Editing a nanobody against an Acidobacteriota peptidase domain protein

The target is a Peptidase S24/S26A/S26B/S26C domain-containing protein from an Acidobacteriota bacterium: MMMEIYRLKPRSEKFCLMATVGSVSAGEPQEIENIFERVDLNEFITHGSEEVFMIRADGDSMETEIISGDWLIVNRNLQANAGDKILARVGNSYTVKNFESGRNGLRLVASNGKYAPRKLTANDDCEIFGVVTHVLHSLKKI

The starting nanobody, numbered sequentially rather than by an antibody scheme: DVQLVESGGGLVQPGGSLRLSCAASESNFRLYAMAWYRQGPGEQRELVAVIYIAGITAYADSVKGRFTISRDNAKNMVYLLMSNLRPEDTAVYYCNRKGSGPWGQGTQVTVSS

Here is the predicted structure of the unmutated complex.
């Protein structure tokens, strides 16, 4: 069974037209075309890194910050700091956890309180895939 | 194709320190979790320390607090700083990607009482 994992390229051979919103003061009319600019969303998200991936979240361990069906942007070139969200593979399953450093050592902690914290040991069947930098949460189905 | 060369072993008294080095020739070194293993006389090889991408580390309980794994991706180097060494740490130490693979000759660490 394969996970939905996509590698993002910093620049696309096919142009992606992305509108960005300029600053528009409240109460002042402006032509909307004057405040848009073209943005390559891939480059915007990846910051030029070749090691950025998009993966679908599955499960409830990170509720309410990440819900099932969200897309996660994962960067494999970043150093993890305490408080970062980490994509890990444990056994045959990918999982997202908060990376914490505490008085009892390093651990992976779900945002959903019904899951117990997990200490990292060298003998775990665990791989670290990367640091989660963004969550794409759809508010309206298109 | 990976070539791994371990060095820095030697004879040390209990309580002493050593720093092991591992030179890797693999071009995508920074994308792999790297590990130190050890094998004592008549024993199976055991995993003692791992450094993942993103800089996250993990240790076997027997060495936790005494050993520190680190890496230098620009130089394709992995290190193991061993402190407060005990006779039980006597072994041949091997460096490799986390998992199984072809093994180098290793570097001998002997902690004499």
């Amino acid at each position: 069974m394969m996970m939905e994992i996509y590698r993002l390229k910093p620049r696309s051979e096919k142009f992606c037209l992305m509108a960005t919103v300029g600053s528009v003061s409240a109460g002042e009319p402006q032509e909307i075309e004057n405040i848009f600019e073209r943005v390559d969303l891939n480059e915007f998200i990846t910051h030029g890194s070749e090691e950025v991936f998009m993966i679908r979240a599955d499960g409830d361990s990170m509720e309410t910050e990440i819900i099932s069906g969200d897309w996660l942007i994962v960067n494999r070139n970043l150093q993890a700091n305490a408080g970062d969200k980490i994509l890990a593979r444990v056994g045959n399953s990918y999982t997202v956890k908060n990376f914490e450093s505490g008085r009892n050592g390093l651990r992976l902690v779900a945002s959903n309180g019904k899951y117990a914290p997990r200490k990292l040991t060298a003998n775990d069947d665990c791989e670290i895939f990367g640091v989660v930098t963004h969550v794409l949460h759809s508010l309206k189905k298109i | 194709d990976v070539q791994l060369v371990e060095s820095g072993g030697g004879l040390v008294q209990p309580g002493g320190s050593l720093r092991l080095s591992c030179a890797a020739s693999e071009s995508n070194f920074r994308l792999y979790a790297m590990a130190w293993y050890r094998q004592g006389p008549g024993e199976q090889r055991e995993l003692v320390a791992v450094i993942y991408i993103a800089g996250i580390t993990a240790y076997a309980d027997s060495v936790k607090g005494r050993f520190t794994i680190s890496r230098d991706n620009a130089k394709n180097m992995v290190y193991l700083l061993m402190s407060n060494l005990r006779p039980e740490d006597t072994a041949v130490y091997y460096c490799n990607r986390k998992g199984s693979g072809p093994w180098g000759q290793g570097t001998q660490v002997t902690v004499s009482s």

All structures and binding effects here are computed, not measured.

1. In the binder's CDR2, I53 rests against target R76, I128 and F129, while A54 touches Q79 and shares a backbone hydrogen bond with A80. How is predicted binding affected by I53Q with A54P? Positively, and this mutant becomes the working design. Q53 hydrogen-bonds to target Q79 and the backbones of L78 and A80, and P54's backbone bonds to Q79. Glutamine probably suits this loop's available backbone groups, though the edits share the credit.

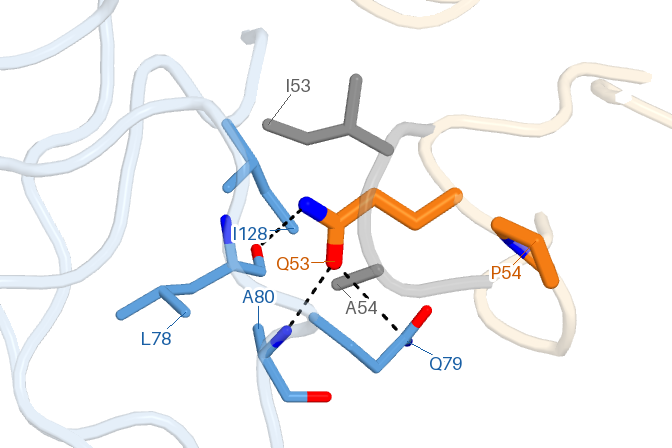
I53Q and A54P by target L78, Q79, A80 and I128, with the old binder laid onto the new pose (old side chains gray, new orange, target residues blue). These views use one predicted model apiece and draw its polar contacts as dashes; the text counts only contacts that most of the models share.

2. Binder I56 nestles among target A80, F99, L106 and I128, and A58 touches T121 and A122. Do I56V and A58N give the target a stronger predicted partner? No, a much weaker one. N58 adds a hydrogen bond to target L120's backbone, but V56 keeps only L106. The shorter valine may underfill this hydrophobic patch.

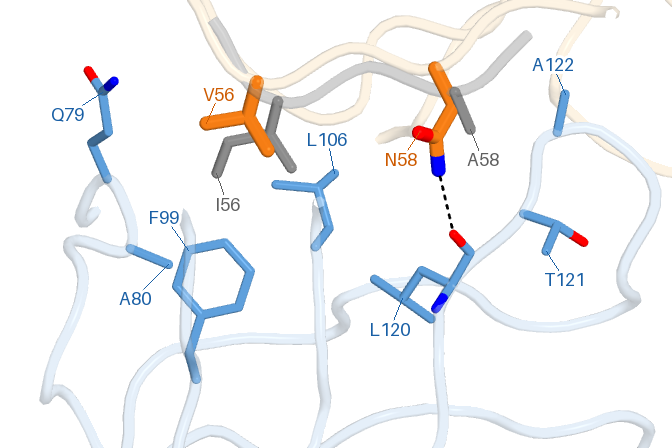
I56V and A58N with target A80, F99, L106 and L120 to A122.

3. In CDR1, L31 touches target E51 and R76, bonding to the latter through its backbone, and A33 touches E127. Is the interaction likely to be reinforced by L31I with A33I? No, likely badly undermined. The mutant has no reliable modelled placement. Either isoleucine, branching close to the backbone, could crowd the loop.

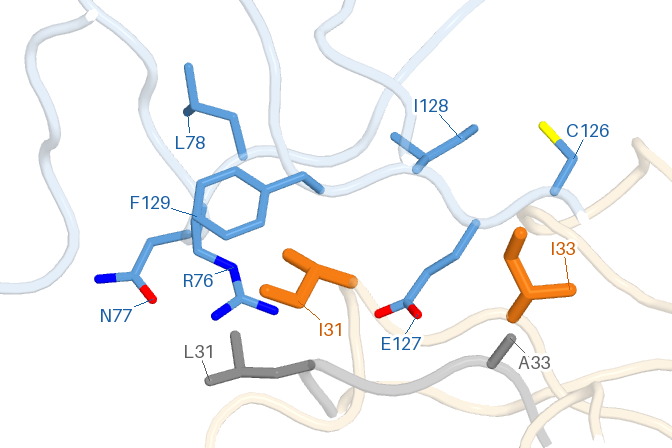
L31I and A33I with target R76 to L78 and C126 to F129.

4. Binder A58 lies against target T121 and A122, while S100 in CDR3 has no lasting contact. Is A58N with S100G a favourable change for predicted binding? Yes, and both edits join the working design. N58 bonds to target L120's backbone, binder K98 gains a bond to T121's backbone, and G100 stays clear. The asparagine is the plausible contributor, though it isn't tested alone, and its success here points to I56V as mutant 2's problem.

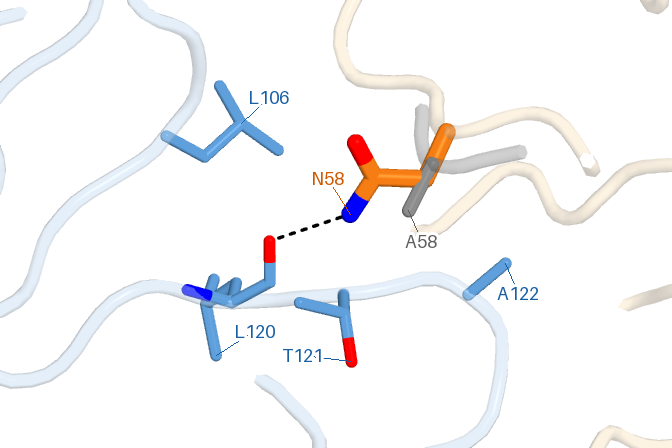
A58N with target L106 and L120 to A122.

5. Binder Y52 touches target L106 and E127 and hydrogen-bonds to T121's backbone, while N58 bonds to L120's. Does the Y52I, N58T mutant gain or lose predicted affinity? It loses a great deal, and no dependable pose emerges. Isoleucine lacks tyrosine's ring and hydroxyl, and threonine is shorter than asparagine, so both bonds may be gone.

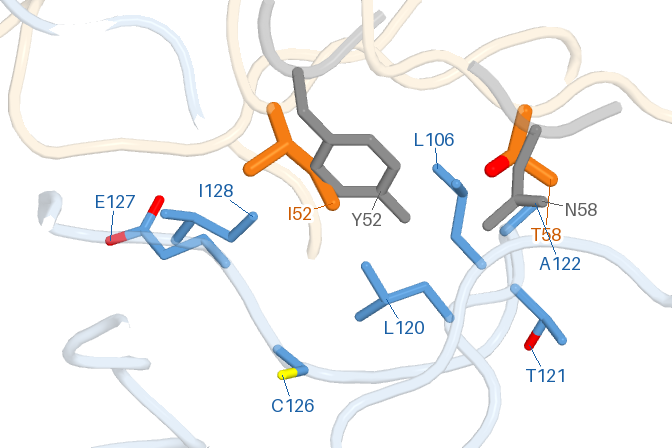
Y52I and N58T with target L106, L120 to A122 and C126 to I128.

6. Binder T57 grazes target L106, and K98 bonds to the backbones of T121, D124 and C126 and forms a salt bridge with D124. Do T57Y and K98Y make the binder less effective in the model? Yes, far less, with no trustworthy pose. Tyrosine cannot replace lysine's charged amine among those oxygens, although added bulk at 57 could also be responsible.

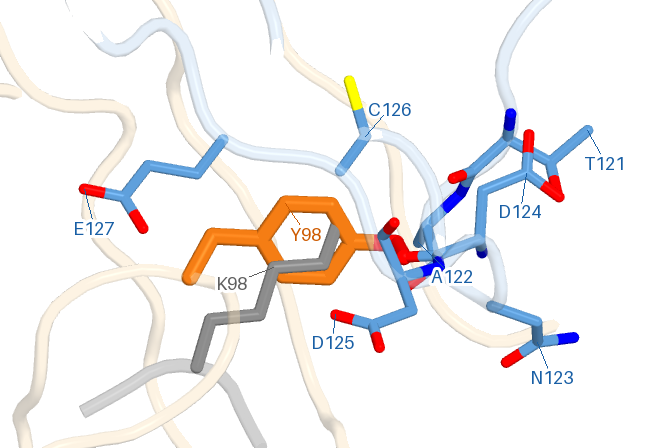
K98Y with target T121 through E127.

7. Binder Y59 only brushes target A122. How is predicted binding affected by Y59L? It isn't, really, so the tyrosine stays. L59 makes no persistent contact, and there was probably little to lose.

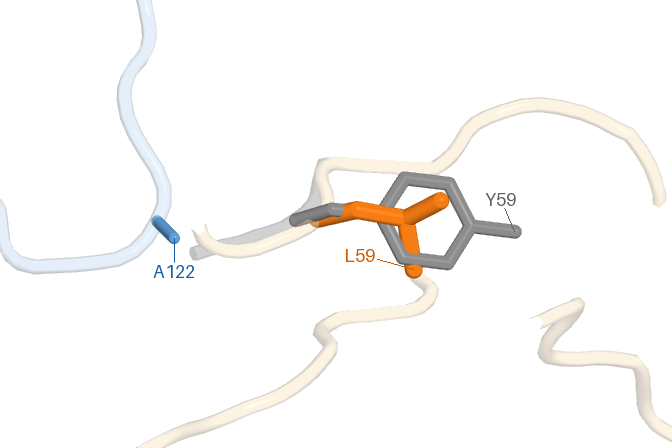
Y59L beside target A122.

8. Binder L31 touches target E51 and R76, and P54's backbone bonds to Q79. Would L31F with P54N give the target a stronger predicted partner? No, a far weaker one, which the model cannot place with certainty. Losing proline's rigidity might loosen CDR2, or phenylalanine might sit poorly among polar neighbours.

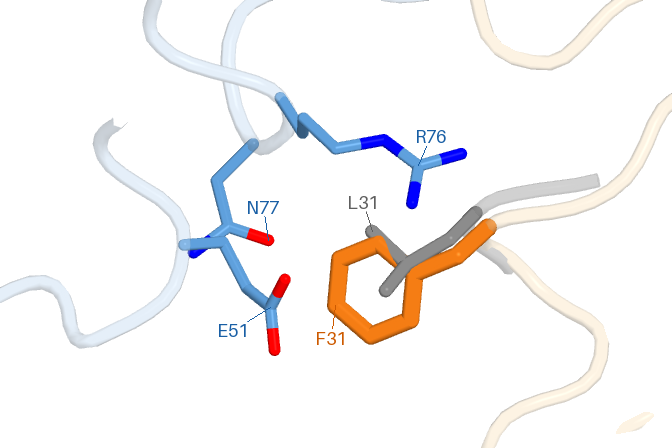
L31F near target E51, R76 and N77, with the mutant laid onto the earlier design's pose.

9. Binder L31 leans on target E51 and R76, and N58 bonds to L120's backbone. Is the interaction likely to be reinforced by L31G with N58V? No, likely undermined. G31 keeps only its backbone bond to R76, V58 touches L120 to A122 without a hydrogen bond, and binder R30 loses its bond to target N77. Any of these losses could matter.

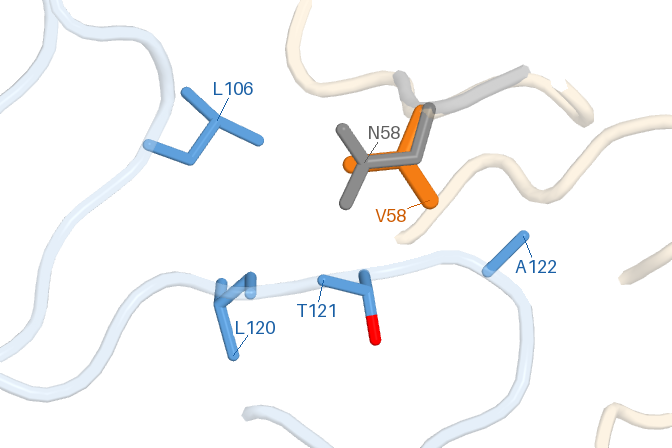
N58V with target L106 and L120 to A122.

10. V50, in CDR2, sits against target A122. Is V50L a favourable change for predicted binding? No, strongly unfavourable. Leucine still touches A122, but the pose shifts. Binder L31 loses its E51 contact and R76 bond, while R30 trades target N77 for those two and approaches the like-charged R7. The spot seems too tight for a longer side chain.

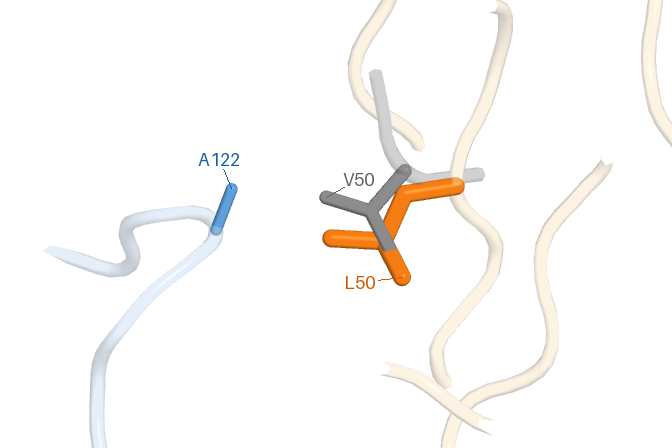
V50L beside target A122.

11. Binder Y52 touches target L106 and E127 and bonds to T121's backbone. Does the Y52W mutant gain or lose predicted affinity? It loses heavily, and its placement is uncertain. Being aromatic is apparently not enough, since tryptophan is bulkier and has no hydroxyl at its tip.

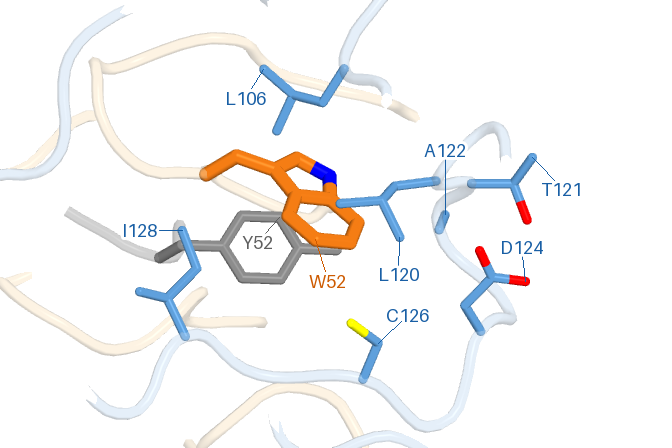
Y52W with target L106, L120 to A122, D124, C126 and I128.

12. Y52I replaces the same tyrosine, with its contacts to target L106, E127 and T121. Does it make the binder less effective in the model? Yes, drastically, leaving no credible pose. This edit alone could account for mutant 5, and it suggests that hydrophobicity cannot substitute for tyrosine's shape and reach.

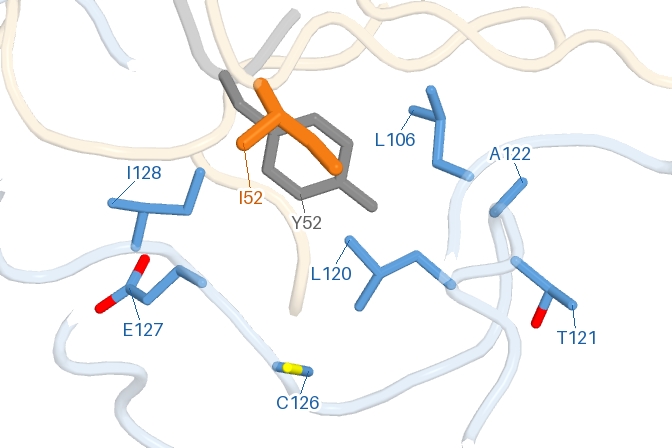
Y52I with target L106, L120 to A122 and C126 to I128.

13. Binder L31 touches target E51 and R76, with a backbone bond to R76. How is predicted binding affected by L31Y? Positively, and the edit enters the working design. Y31 keeps those contacts and hydrogen-bonds to target N77 as binder R30 lets go of it, while Y52 regains target I128. A ring with a polar tip probably suits this polar patch, offering a bond that mutant 8's phenylalanine cannot.

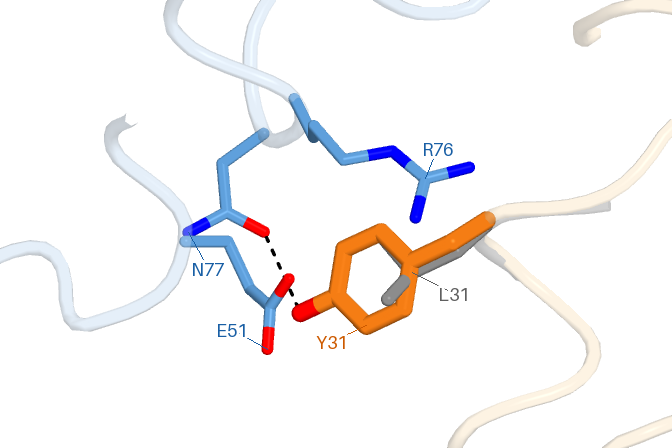
L31Y with target E51, R76 and N77.

14. Binder N58 touches target T121 and A122 and bonds to L120's backbone. Does N58L give the target a stronger predicted partner? No, a weaker one. Leucine touches more, adding L106 and L120, but makes no hydrogen bond, and binder Y52 loses its bond to T121. The amide's bond seems worth more than extra nonpolar contact, which also fits mutant 9.

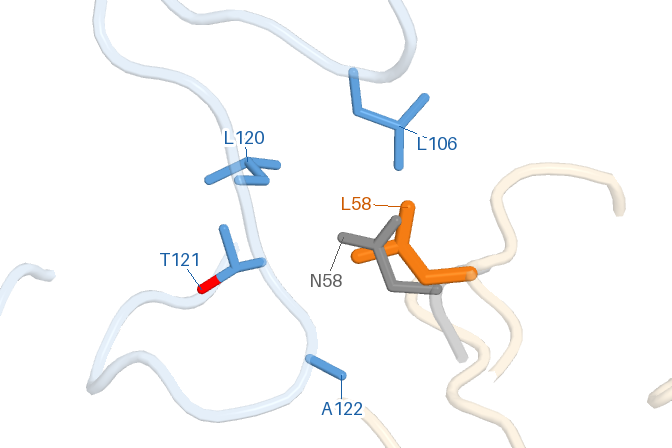
N58L with target L106 and L120 to A122.

15. Binder A33 touches target E127 and bonds to it through its own backbone. Is the interaction likely to be reinforced by A33V? No, likely undermined. V33 keeps the contact but not the bond, binder Y52 loses E127, and both Y52 and K98 lose their bonds to target T121. Extra bulk probably displaces these neighbours, as isoleucine may in mutant 3.

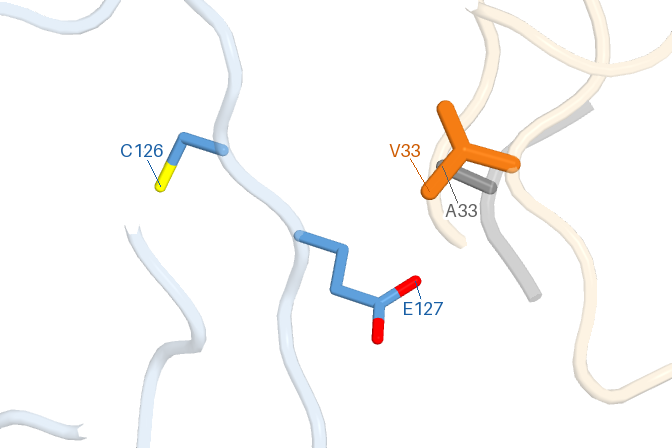
A33V with target C126 and E127.

16. Binder Y52 now touches target L106, E127 and I128 and bonds to T121's backbone. Is Y52A a favourable change for predicted binding? No, severely unfavourable, with no convincing pose. Alanine presumably leaves a gap where the ring sits. Larger, aliphatic and smaller replacements all fare badly, suggesting a close fit to tyrosine.

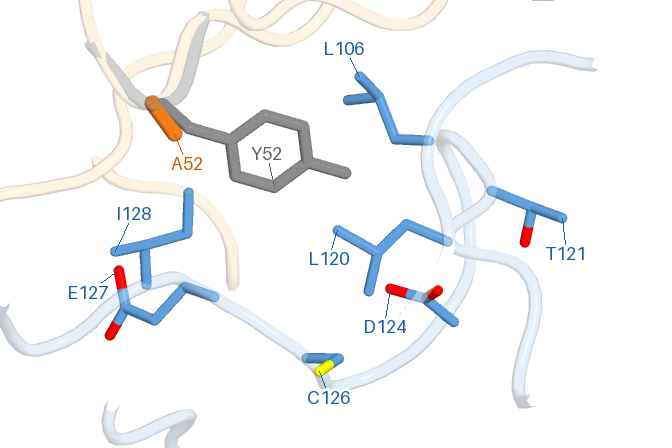
Y52A near target L106, T121, E127 and I128, with the mutant laid onto the earlier design's pose.

17. Binder V50 rests on target A122. Does the V50T mutant gain or lose predicted affinity? It loses sharply, and the model settles on no firm pose. Threonine is nearly valine's shape, so the likely cost is a hydroxyl in a snug, nonpolar contact.

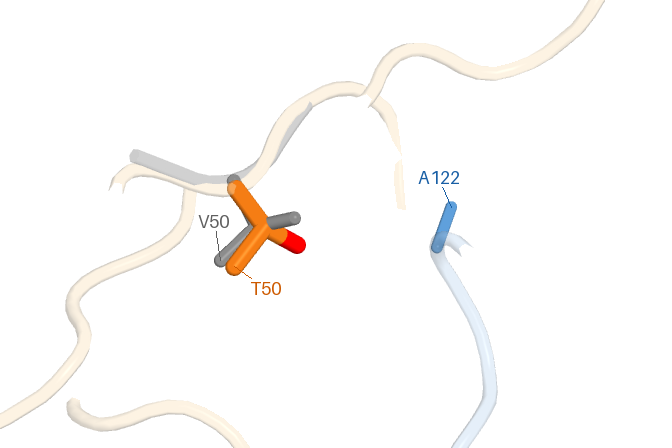
V50T beside target A122.

18. In CDR3, R97 forms a salt bridge with target E127 but sits near the positive R89. Does R97G make the binder less effective in the model? No, about equally effective, so the arginine stays. Glycine has no stable contact, and removing attraction and repulsion together may cancel out. Binder Y52 and K98 also lose their T121 bonds, and K98 its salt bridge, while K98 gains a bond to A122's backbone. Lost T121 bonds alone therefore may not explain mutants 14 and 15.

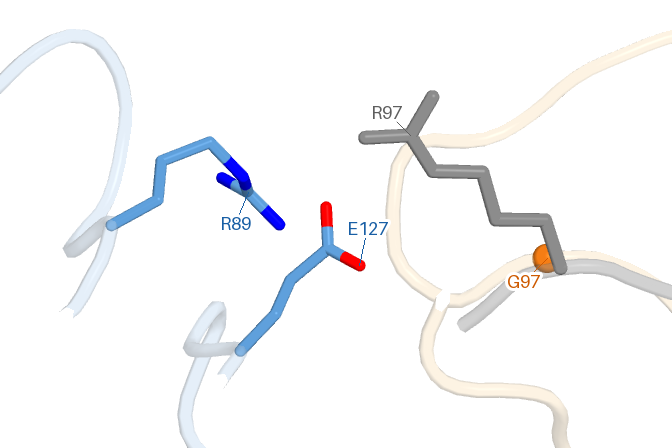
R97G with target R89 and E127.

The best design overall is mutant 13, carrying L31Y, I53Q, A54P, A58N and S100G. It is predicted to bind far better than the start, with a moderately confident interface: DVQLVESGGGLVQPGGSLRLSCAASESNFRYYAMAWYRQGPGEQRELVAVIYQPGITNYADSVKGRFTISRDNAKNMVYLLMSNLRPEDTAVYYCNRKGGGPWGQGTQVTVSS

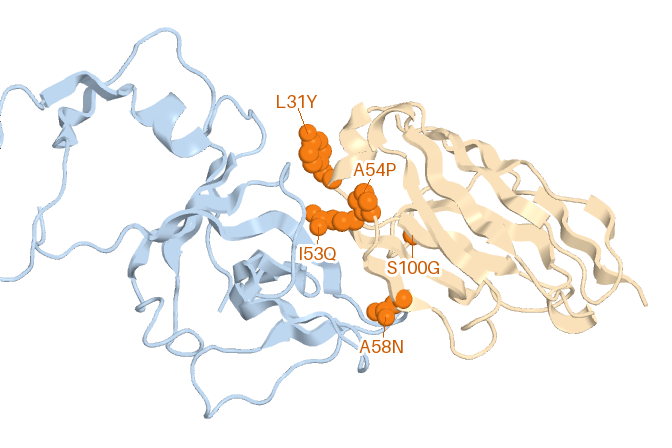
The whole final complex, with the target pale blue, the binder pale orange and side chains that differ from the start as orange spheres.

For this target, the predictions favour a nonpolar centre flanked by hydrogen bonds, many to the target's backbone. Binder position 52 wants tyrosine against target L106, E127 and I128, and 50 wants a small, nonpolar valine against A122. Position 56 appears to need isoleucine's reach towards target A80, F99, L106 and I128.

Around that centre, the models prefer tyrosine at binder position 31 for target E51, R76 and N77, and asparagine at 58 for L120's backbone. Glutamine at 53 and proline at 54, judged as a pair, suit the target's L78 to A80 loop. Lysine at 98 looks worth keeping beside target D124 and C126, though it is only replaced alongside another edit.

The predictions argue against replacing binder Y52, enlarging A33, making V50 longer or polar, and exchanging N58's amide for a hydrophobic side chain. Positions 59 and 97 each tolerate the one edit tried, with no predicted gain.